Mutating an antibody Fv against the repressor LldR

The Fv covers a mostly helical surface of LldR, a DNA-binding transcriptional repressor from Hyphomicrobiales. A nonpolar patch of tryptophan, proline and methionine lies beside a helix bearing small and polar side chains, with acidic residues and arginines nearby.

Target sequence: MLIEGEMAYLAAERWAPDDMARLETALANMSREEDELGTVDEDLAFRAAIVAASHNKMGIAVYASKMPSIRIGMNMQRGVYKLLPKSRKPQGLKEHRAILDLIRDRKAAEVRDAIYNHISYFHSDLRRYG

Starting Fv: VH: EVQLQESGPSLVKPSQTLSLTCSVTGDSVTSHLWSWIRKFPGNKLEYMGYISPKGRTKYHPSLKSRISITRDTSKNQYYLQLNSVTTEDTATYYCARFFPEYWGQGTSVTVSS VL: DIVLTQSPATLSVTPGDSVSLSCRASQSVSMSLHWYQQKSHESPRLLIKYVYFLASGIPSRFSGSGSGTDFTLSINSVETEDFGMYFCQQRLYGTSTFGGGTKLEIK

Backbone model:
């Protein structure tokens, strides 16, 4: 089970105003005129802000130790996206906004499910295209 | 302590460009969302837009064709440019750090012939 | 555009009264709803962020409530320094809108 989903669950339960401000700033840094993915670093900053908002010291530490592997996976994912038709590419800013809305609204189970669905889609595409 | 100070002209003629400067001390203009907000006669507030730490801008849709927010990190300043002003742009203009816990004192701008 | 409607437009009270100011959004703004006070010739001052959270230095007689589209700012036992304008602000997706304001004045 992916730690990001559980950290998003806890973030939805535990966020304080400073956490939410950091999340909103990370999302603003990803803003584009078109709904497209931000850079790997922008996406990682958003994910790290979710994990920090969980206020779970063990989860934060585990996520930090896995950051190099997560970065490699994200770079591979972007390579796979170049091979996909537009209709099958992940939504960029809209998907991140939806996750943030669930966290802001304290929808802990829903955001965990949303994170799991996002990752399951990535794994399916990675296996198919390599 | 974070402080913001607006500066620029108090009177602008219609059809001209309004240019304002926000000078920031106690923080970097790349640290947060930095915003422009204005208050019209009659106490109506309008959020005009922001610039993000990565330099991304977002503007109120009604202003998008004539607004620009930029910055100079070496001077620790950010700027508002509003083109083609009319008397309806007469307002007090504020710069603010968003989340807006810090506001400038405001600068009054009149657009008049 | 998300419209915020504040009511009443003016609220006249005696110091010591408890009051509630309303802000209604045209669509859900989640918990991205904030309250400001502005006195004559001053910049707006943040009172409450994210519906419920008191800003630094704000007296505990101020509180916020609501969710989604309906929000309330409450002042328990109004003091003379509390008179002035009150604005709500939503900031759901980066850009933002303000309500039209409520003037709190002495009766």
């Amino acid at each position: 089970m992916l730690i990001e989903g559980e950290m998003a669950y806890l973030a939805a339960e535990r966020w304080a105003p400073d956490d939410m401000a950091r999340l909103e700033t990370a999302l603003a840094n990803m803003s584009r005129e078109e709904d497209e993915l931000g850079t790997v670093d922008e996406d990682l900053a958003f994910r790290a802000a979710i994990v920090a908002a969980s206020h779970n010291k063990m989860g934060i530490a585990v996520y930090a130790s896995k950051m190099p592997s997560i970065r490699i996976g994200m770079n591979m994912q972007r390579g796979v996206y170049k091979l996909l038709p537009k209709s099958r590419k992940p939504q960029g800013l809209k998907e991140h906004r939806a996750i943030l809305d669930l966290i802001r609204d304290r929808k802990a189970a829903e955001v965990r499910d949303a994170i799991y669905n996002h990752i399951s889609y990535f794994h399916s595409d990675l296996r198919r295209y390599g | 302590e974070v402080q913001l100070q607006e500066s620029g002209p108090s009177l602008v003629k219609p059809s001209q460009t309004l240019s304002l400067t926000c000078s920031v001390t106690g923080d970097s203009v790349t640290s947060h969302l930095w915003s422009w907000i204005r208050k019209f006669p009659g106490n109506k507030l309008e959020y005009m837009g922001y610039i993000s730490p990565k330099g991304r801008t977002k503007y109120h849709p009604s202003l998008k064709s004539r607004i620009s927010i930029t910055r100079d990190t070496s001077k620790n300043q950010y700027y508002l440019q509003l083109n083609s002003v009319t008397t309806e742009d007469t307002a007090t203009y504020y710069c603010a750090r968003f989340f807006p816990e810090y506001w400038g004192q405001g600068t009054s701008v009149t657009v008049s012939s | 555009d998300i419209v915020l409607t504040q009511s009443p437009a003016t609220l006249s009270v005696t110091p010591g009264d408890s009051v509630s100011l309303s802000c209604r959004a045209s669509q859900s703004v989640s918990m991205s709803l904030h309250w400001y006070q502005q006195k004559s010739h001053e910049s707006p001052r943040l009172l409450i962020k994210y519906v419920y959270f008191l800003a630094s230095g704000i007296p505990s007689r101020f509180s916020g409530s609501g969710s989604g589209t309906d929000f309330t700012l409450s002042i328990n036992s109004v003091e003379t320094e509390d008179f002035g304008m009150y604005f709500c602000q939503q900031r759901l997706y980066g850009t933002s809108t303000f309500g039209g304001g409520t003037k709190l004045e002495i009766k």

All structures and outcomes here come from computation, with nothing measured. The prefixes H: and L: mark the binder's heavy and light chains, and unprefixed residues belong to LldR. Numbering runs sequentially along each chain.

1. Carrying L:Met31Arg in CDR-L1 and L:Phe53Tyr in CDR-L2, the complex is predicted to be more stable than the starting one. The arginine keeps methionine's contact with Arg104 and trades Trp15 for the acidic Asp105, though it approaches the like-charged Arg106. The tyrosine still rests on Trp15 and Pro17 while adding a hydrogen bond to Arg106. Either could explain the gain, and both carry forward in the current lead.

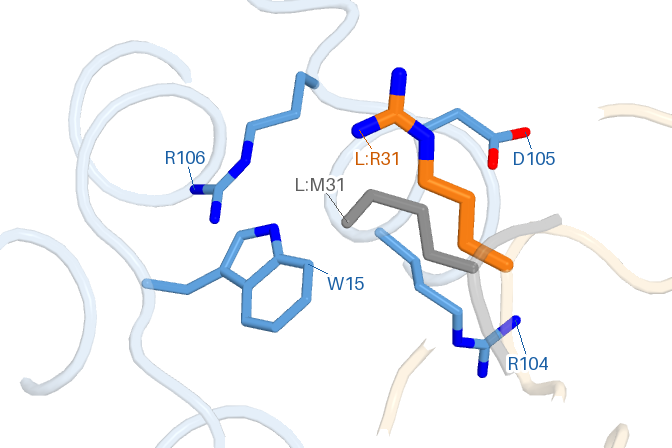
L:Met31Arg, with the old side chain gray, the new one orange, and target residues Trp15, Arg104, Asp105 and Arg106 blue. These views use one predicted model apiece and draw its polar contacts as dashes; the text follows the consensus of the predictions, so the two can differ.

2. With the current lead as the baseline, H:Lys54Arg in CDR-H2 plus L:Leu92Tyr in CDR-L3 leaves predicted affinity about level. The arginine retains the backbone hydrogen bond to Asn29 and adds a salt bridge to Glu42. L:Tyr92 hydrogen-bonds to Asp101, which leucine only grazed, but neighboring L:Tyr93 loses its hold there. Gains and losses may cancel, and neither mutation is kept.

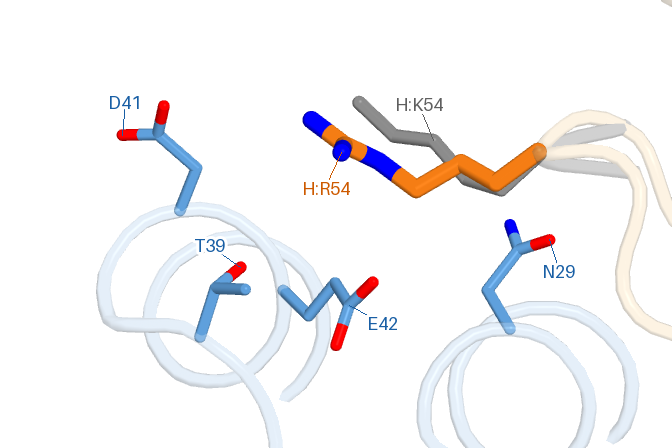
H:Lys54Arg beside Asn29, Asp41 and Glu42.

3. The variant with H:Arg56Asp in CDR-H2 and L:Ser30Gln in CDR-L1 is predicted to bind far more weakly than the current lead. It cannot be placed reliably, so only the old contacts offer clues. H:Arg56 bonds to the Asn29 backbone and pairs with Glu42, which aspartate might repel. Glutamine may be too long to reproduce serine's hydrogen bonds to Arg104 and Asp105.

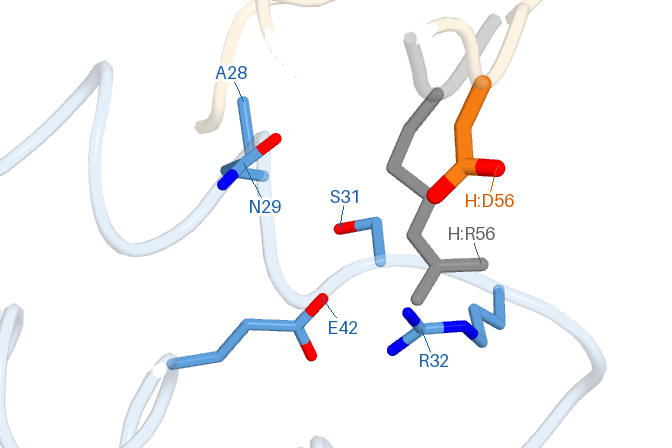
H:Arg56Asp with Asn29, Arg32 and Glu42.

4. With L:Tyr50Leu in CDR-L2 and L:Tyr93Phe in CDR-L3, the modelled complex appears much less stable than the current lead's. Its geometry is uncertain. In the lead, L:Tyr50 lies against Trp15, Pro17 and Met20 and hydrogen-bonds to Glu24, while L:Tyr93 contacts Arg97 and bonds to Asp101. Neither replacement has a hydroxyl to offer those carboxylates.

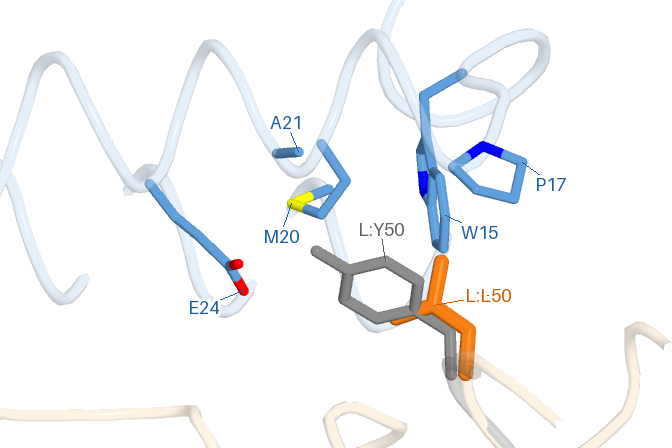
L:Tyr50Leu laid onto the earlier design's pose, near Trp15, Pro17, Met20 and Glu24.

5. Relative to the current lead, H:Ser52Tyr in CDR-H2 with H:Phe99Tyr in CDR-H3 sharply lowers predicted affinity. No dependable binding arrangement emerges. The small serine hydrogen-bonds to Asn29, where a ring may not fit. H:Phe99 only brushes Glu24, though its replacement could also contribute.

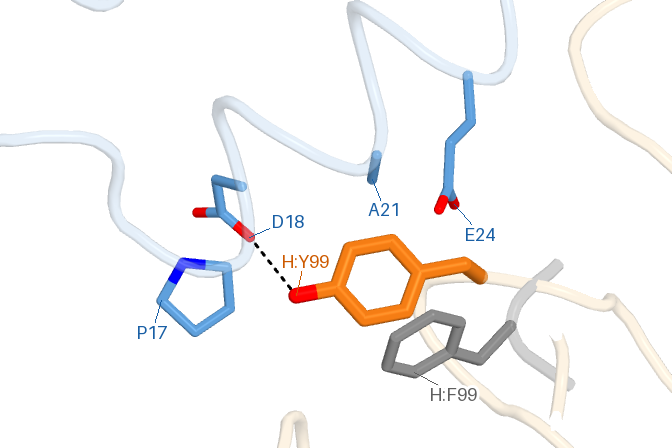
H:Phe99Tyr with Pro17, Asp18, Ala21 and Glu24.

6. Combining H:Ser52Asn with the reversion L:Tyr53Phe gives a weaker predicted binder than the current lead. Asparagine bonds to the Ala28 backbone instead of Asn29, and nearby heavy-chain contacts with Thr25, Ala28 and Asn29 drop away. Phenylalanine still covers Trp15 and Pro17 but cannot hydrogen-bond to Arg106.

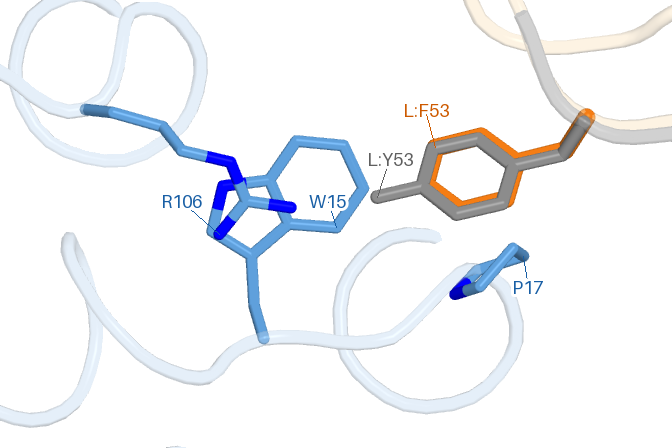
L:Tyr53Phe beside Trp15, Pro17 and Arg106.

7. Carrying H:Ser52Asn and L:Tyr93Asp, the complex is computed to be about as stable as the current lead's. Asparagine only skims Ala28 and Asn29, aspartate hardly reaches Arg97, and the old hydrogen bonds to Asn29 and Asp101 disappear. New contacts, H:Arg56 with Arg32 and L:Tyr50 with Arg104, may compensate, but they don't fully explain the tie. The lead is unchanged.

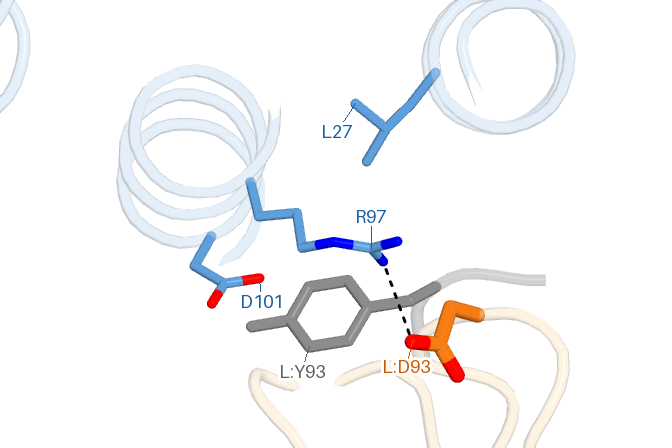
L:Tyr93Asp with Leu27, Arg97 and Asp101.

8. Against the current lead, H:Ser52Tyr plus H:Lys54Tyr greatly reduces expected affinity. Both original residues hydrogen-bond to Asn29, and bulky rings so close together could crowd that part of CDR-H2. This fits variant 5, although there is no trustworthy structure to confirm it.

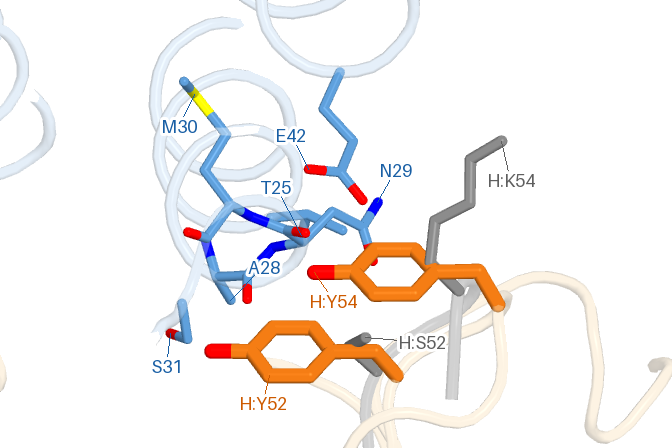
H:Ser52Tyr and H:Lys54Tyr laid onto the earlier design's pose, near Thr25, Ala28, Asn29 and Glu42.

9. As a variant of the current lead, L:Tyr50Met with L:Tyr93Asp is a far weaker binder in the prediction. Methionine keeps the nonpolar contacts with Trp15, Pro17 and Met20 but loses Glu24, and neighboring light-chain contacts loosen. Aspartate gives up Asp101 for a salt bridge to Arg97. Since variant 7 tolerates that aspartate, losing L:Tyr50 is the likelier cause.

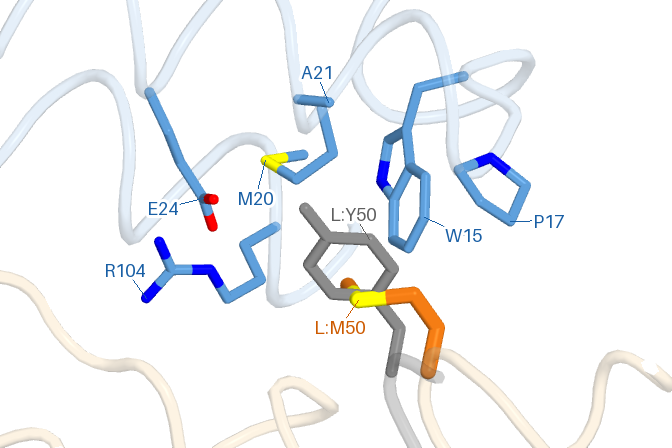
L:Tyr50Met among Trp15, Pro17, Met20 and Glu24.

10. With L:Tyr50Trp and L:Tyr53Leu, the modelled complex looks far less stable than the current lead's. Its orientation is unresolved. Both replacements are hydrophobic enough for Trp15 and Pro17, but they change the shape of CDR-L2 and remove the hydroxyls available to Glu24 and Arg106. Hydrophobicity alone seems insufficient here.

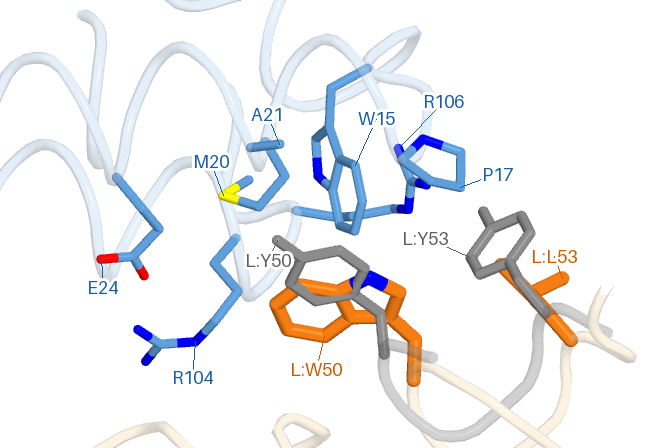
L:Tyr50Trp and L:Tyr53Leu with Trp15, Pro17, Glu24 and Arg106.

11. Taking the current lead as the baseline, L:Tyr50Ile plus L:Leu92His cuts predicted affinity steeply. Like methionine, isoleucine covers the nonpolar patch without engaging Glu24. Histidine gains a hydrogen bond to Asp101, while L:Ser30 loses its bond to Arg104. The parallel with variant 9 suggests that the link between L:Tyr50 and Glu24 matters.

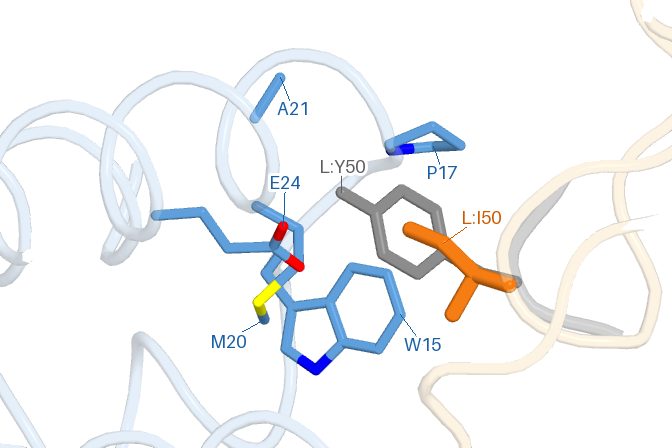
L:Tyr50Ile among Trp15, Pro17, Met20 and Glu24.

12. The variant with H:Lys54Arg and H:Phe99Leu is a stronger predicted binder than the current lead. Arginine preserves the Asn29 contacts and reaches Glu42, this time without a salt bridge, and H:Ser52 settles against Asn29. Leucine loses phenylalanine's glancing contact with Glu24 and has no consistent target partner. Because the same arginine is part of a tie in variant 2, leucine may help indirectly, but the contacts don't show how. Both mutations join the current lead.

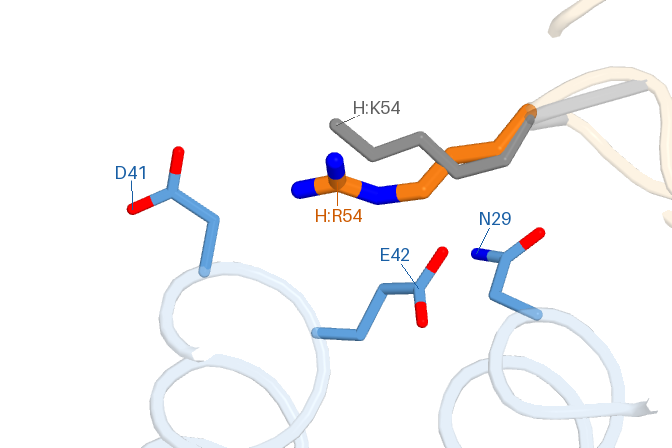
H:Lys54Arg with Asn29, Asp41 and Glu42.

13. Carrying H:Tyr50Trp in CDR-H2 and H:Phe98Gly in CDR-H3, the complex is predicted to be much less stable than the updated lead's. The variant finds no convincing placement. In the lead, H:Tyr50 touches Ala28 and hydrogen-bonds to Ser31, while H:Phe98 sits against Ala21 and Glu24. Tryptophan may be too bulky, and glycine removes a packing ring and could loosen the loop.

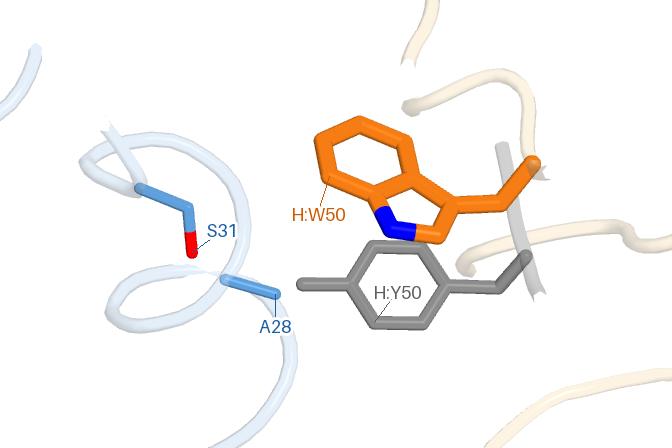
H:Tyr50Trp with Ala28 and Ser31.

14. Compared with the current lead, L:Tyr53Met plus L:Tyr93Trp lowers computed affinity by a wide margin. The new contacts are too uncertain to read. Methionine lacks the ring that covers Trp15 and Pro17 and the hydroxyl for Arg106, while tryptophan may fit poorly against Arg97 and Asp101.

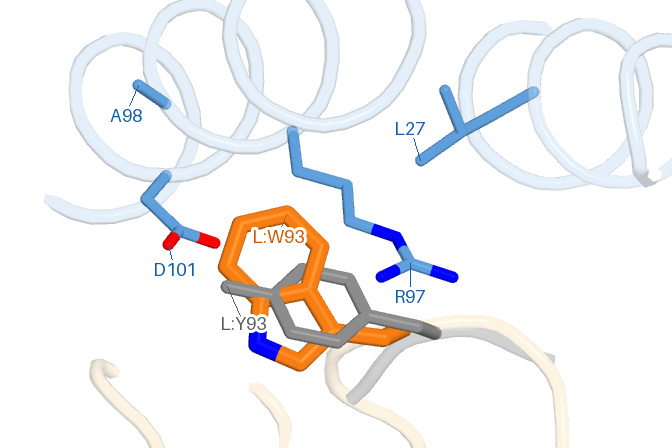
L:Tyr93Trp laid onto the earlier design's pose, near Leu27, Arg97 and Asp101.

15. With H:Arg56Leu and L:Tyr53Arg, the Fv is expected to be a much weaker binder than the current lead. No clear binding mode appears, but charge offers a plausible explanation. Leucine cannot keep the Glu42 salt bridge, and the new arginine replaces a hydrogen-bond partner of Arg106 with a like charge.

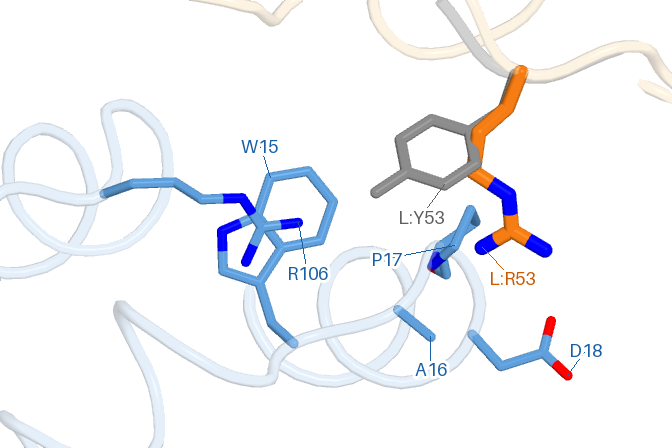
L:Tyr53Arg laid onto the earlier design's pose, near Trp15, Pro17 and Arg106.

16. Carrying H:Tyr50His and H:Ser52Arg, the modelled complex appears far less stable than the current lead's. Histidine lets go of Ala28 and Ser31. Arginine gives up serine's bond to Asn29 and lands near the positive Arg32, and H:Arg56 loses its Glu42 salt bridge. Bulk and repulsion probably disturb CDR-H2 as a whole.

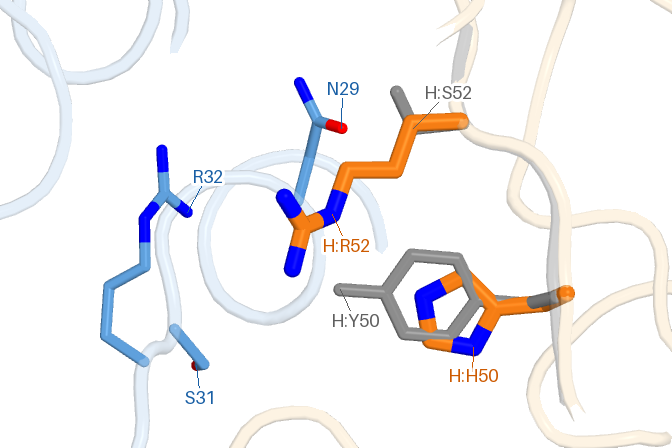
H:Ser52Arg and H:Tyr50His near Asn29, Ser31 and Arg32, with the old binder laid onto the new pose.

The best design overall is variant 12, which carries L:Met31Arg, L:Phe53Tyr, H:Lys54Arg and H:Phe99Leu. It is predicted to bind far better than the starting Fv, with a confidently modelled interface.

Final Fv: VH: EVQLQESGPSLVKPSQTLSLTCSVTGDSVTSHLWSWIRKFPGNKLEYMGYISPRGRTKYHPSLKSRISITRDTSKNQYYLQLNSVTTEDTATYYCARFLPEYWGQGTSVTVSS VL: DIVLTQSPATLSVTPGDSVSLSCRASQSVSRSLHWYQQKSHESPRLLIKYVYYLASGIPSRFSGSGSGTDFTLSINSVETEDFGMYFCQQRLYGTSTFGGGTKLEIK

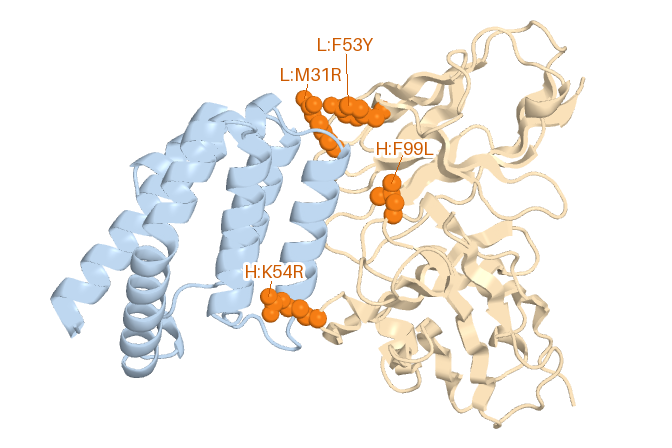
The whole final complex, with LldR pale blue, the Fv pale orange, and side chains that differ from the start as orange spheres.

Since the mutations come in pairs, preferences at single positions are inferences. On the light chain, the predictions favor tyrosines at L:50 and L:53, whose rings cover the Trp15 and Pro17 patch while their hydroxyls reach Glu24 and Arg106. Beside them, the favored design uses a small polar L:Ser30 and a long basic L:Arg31 against Arg104 and Asp105, with L:Arg91 pairing with Glu24. The bond from L:Tyr93 to Asp101 seems more negotiable.

On the heavy chain, the predictions favor a small hydrogen-bonding residue at H:52 facing Asn29, arginines at H:54 and H:56 toward Glu42, and the existing rings at H:50 and H:98 over Ala28 and Ala21. Leucine is accommodated at H:99, just off the interface. They argue against bulk at H:52, removing the positive charge at H:56, and trading either CDR-L2 tyrosine for a side chain that offers only nonpolar contact.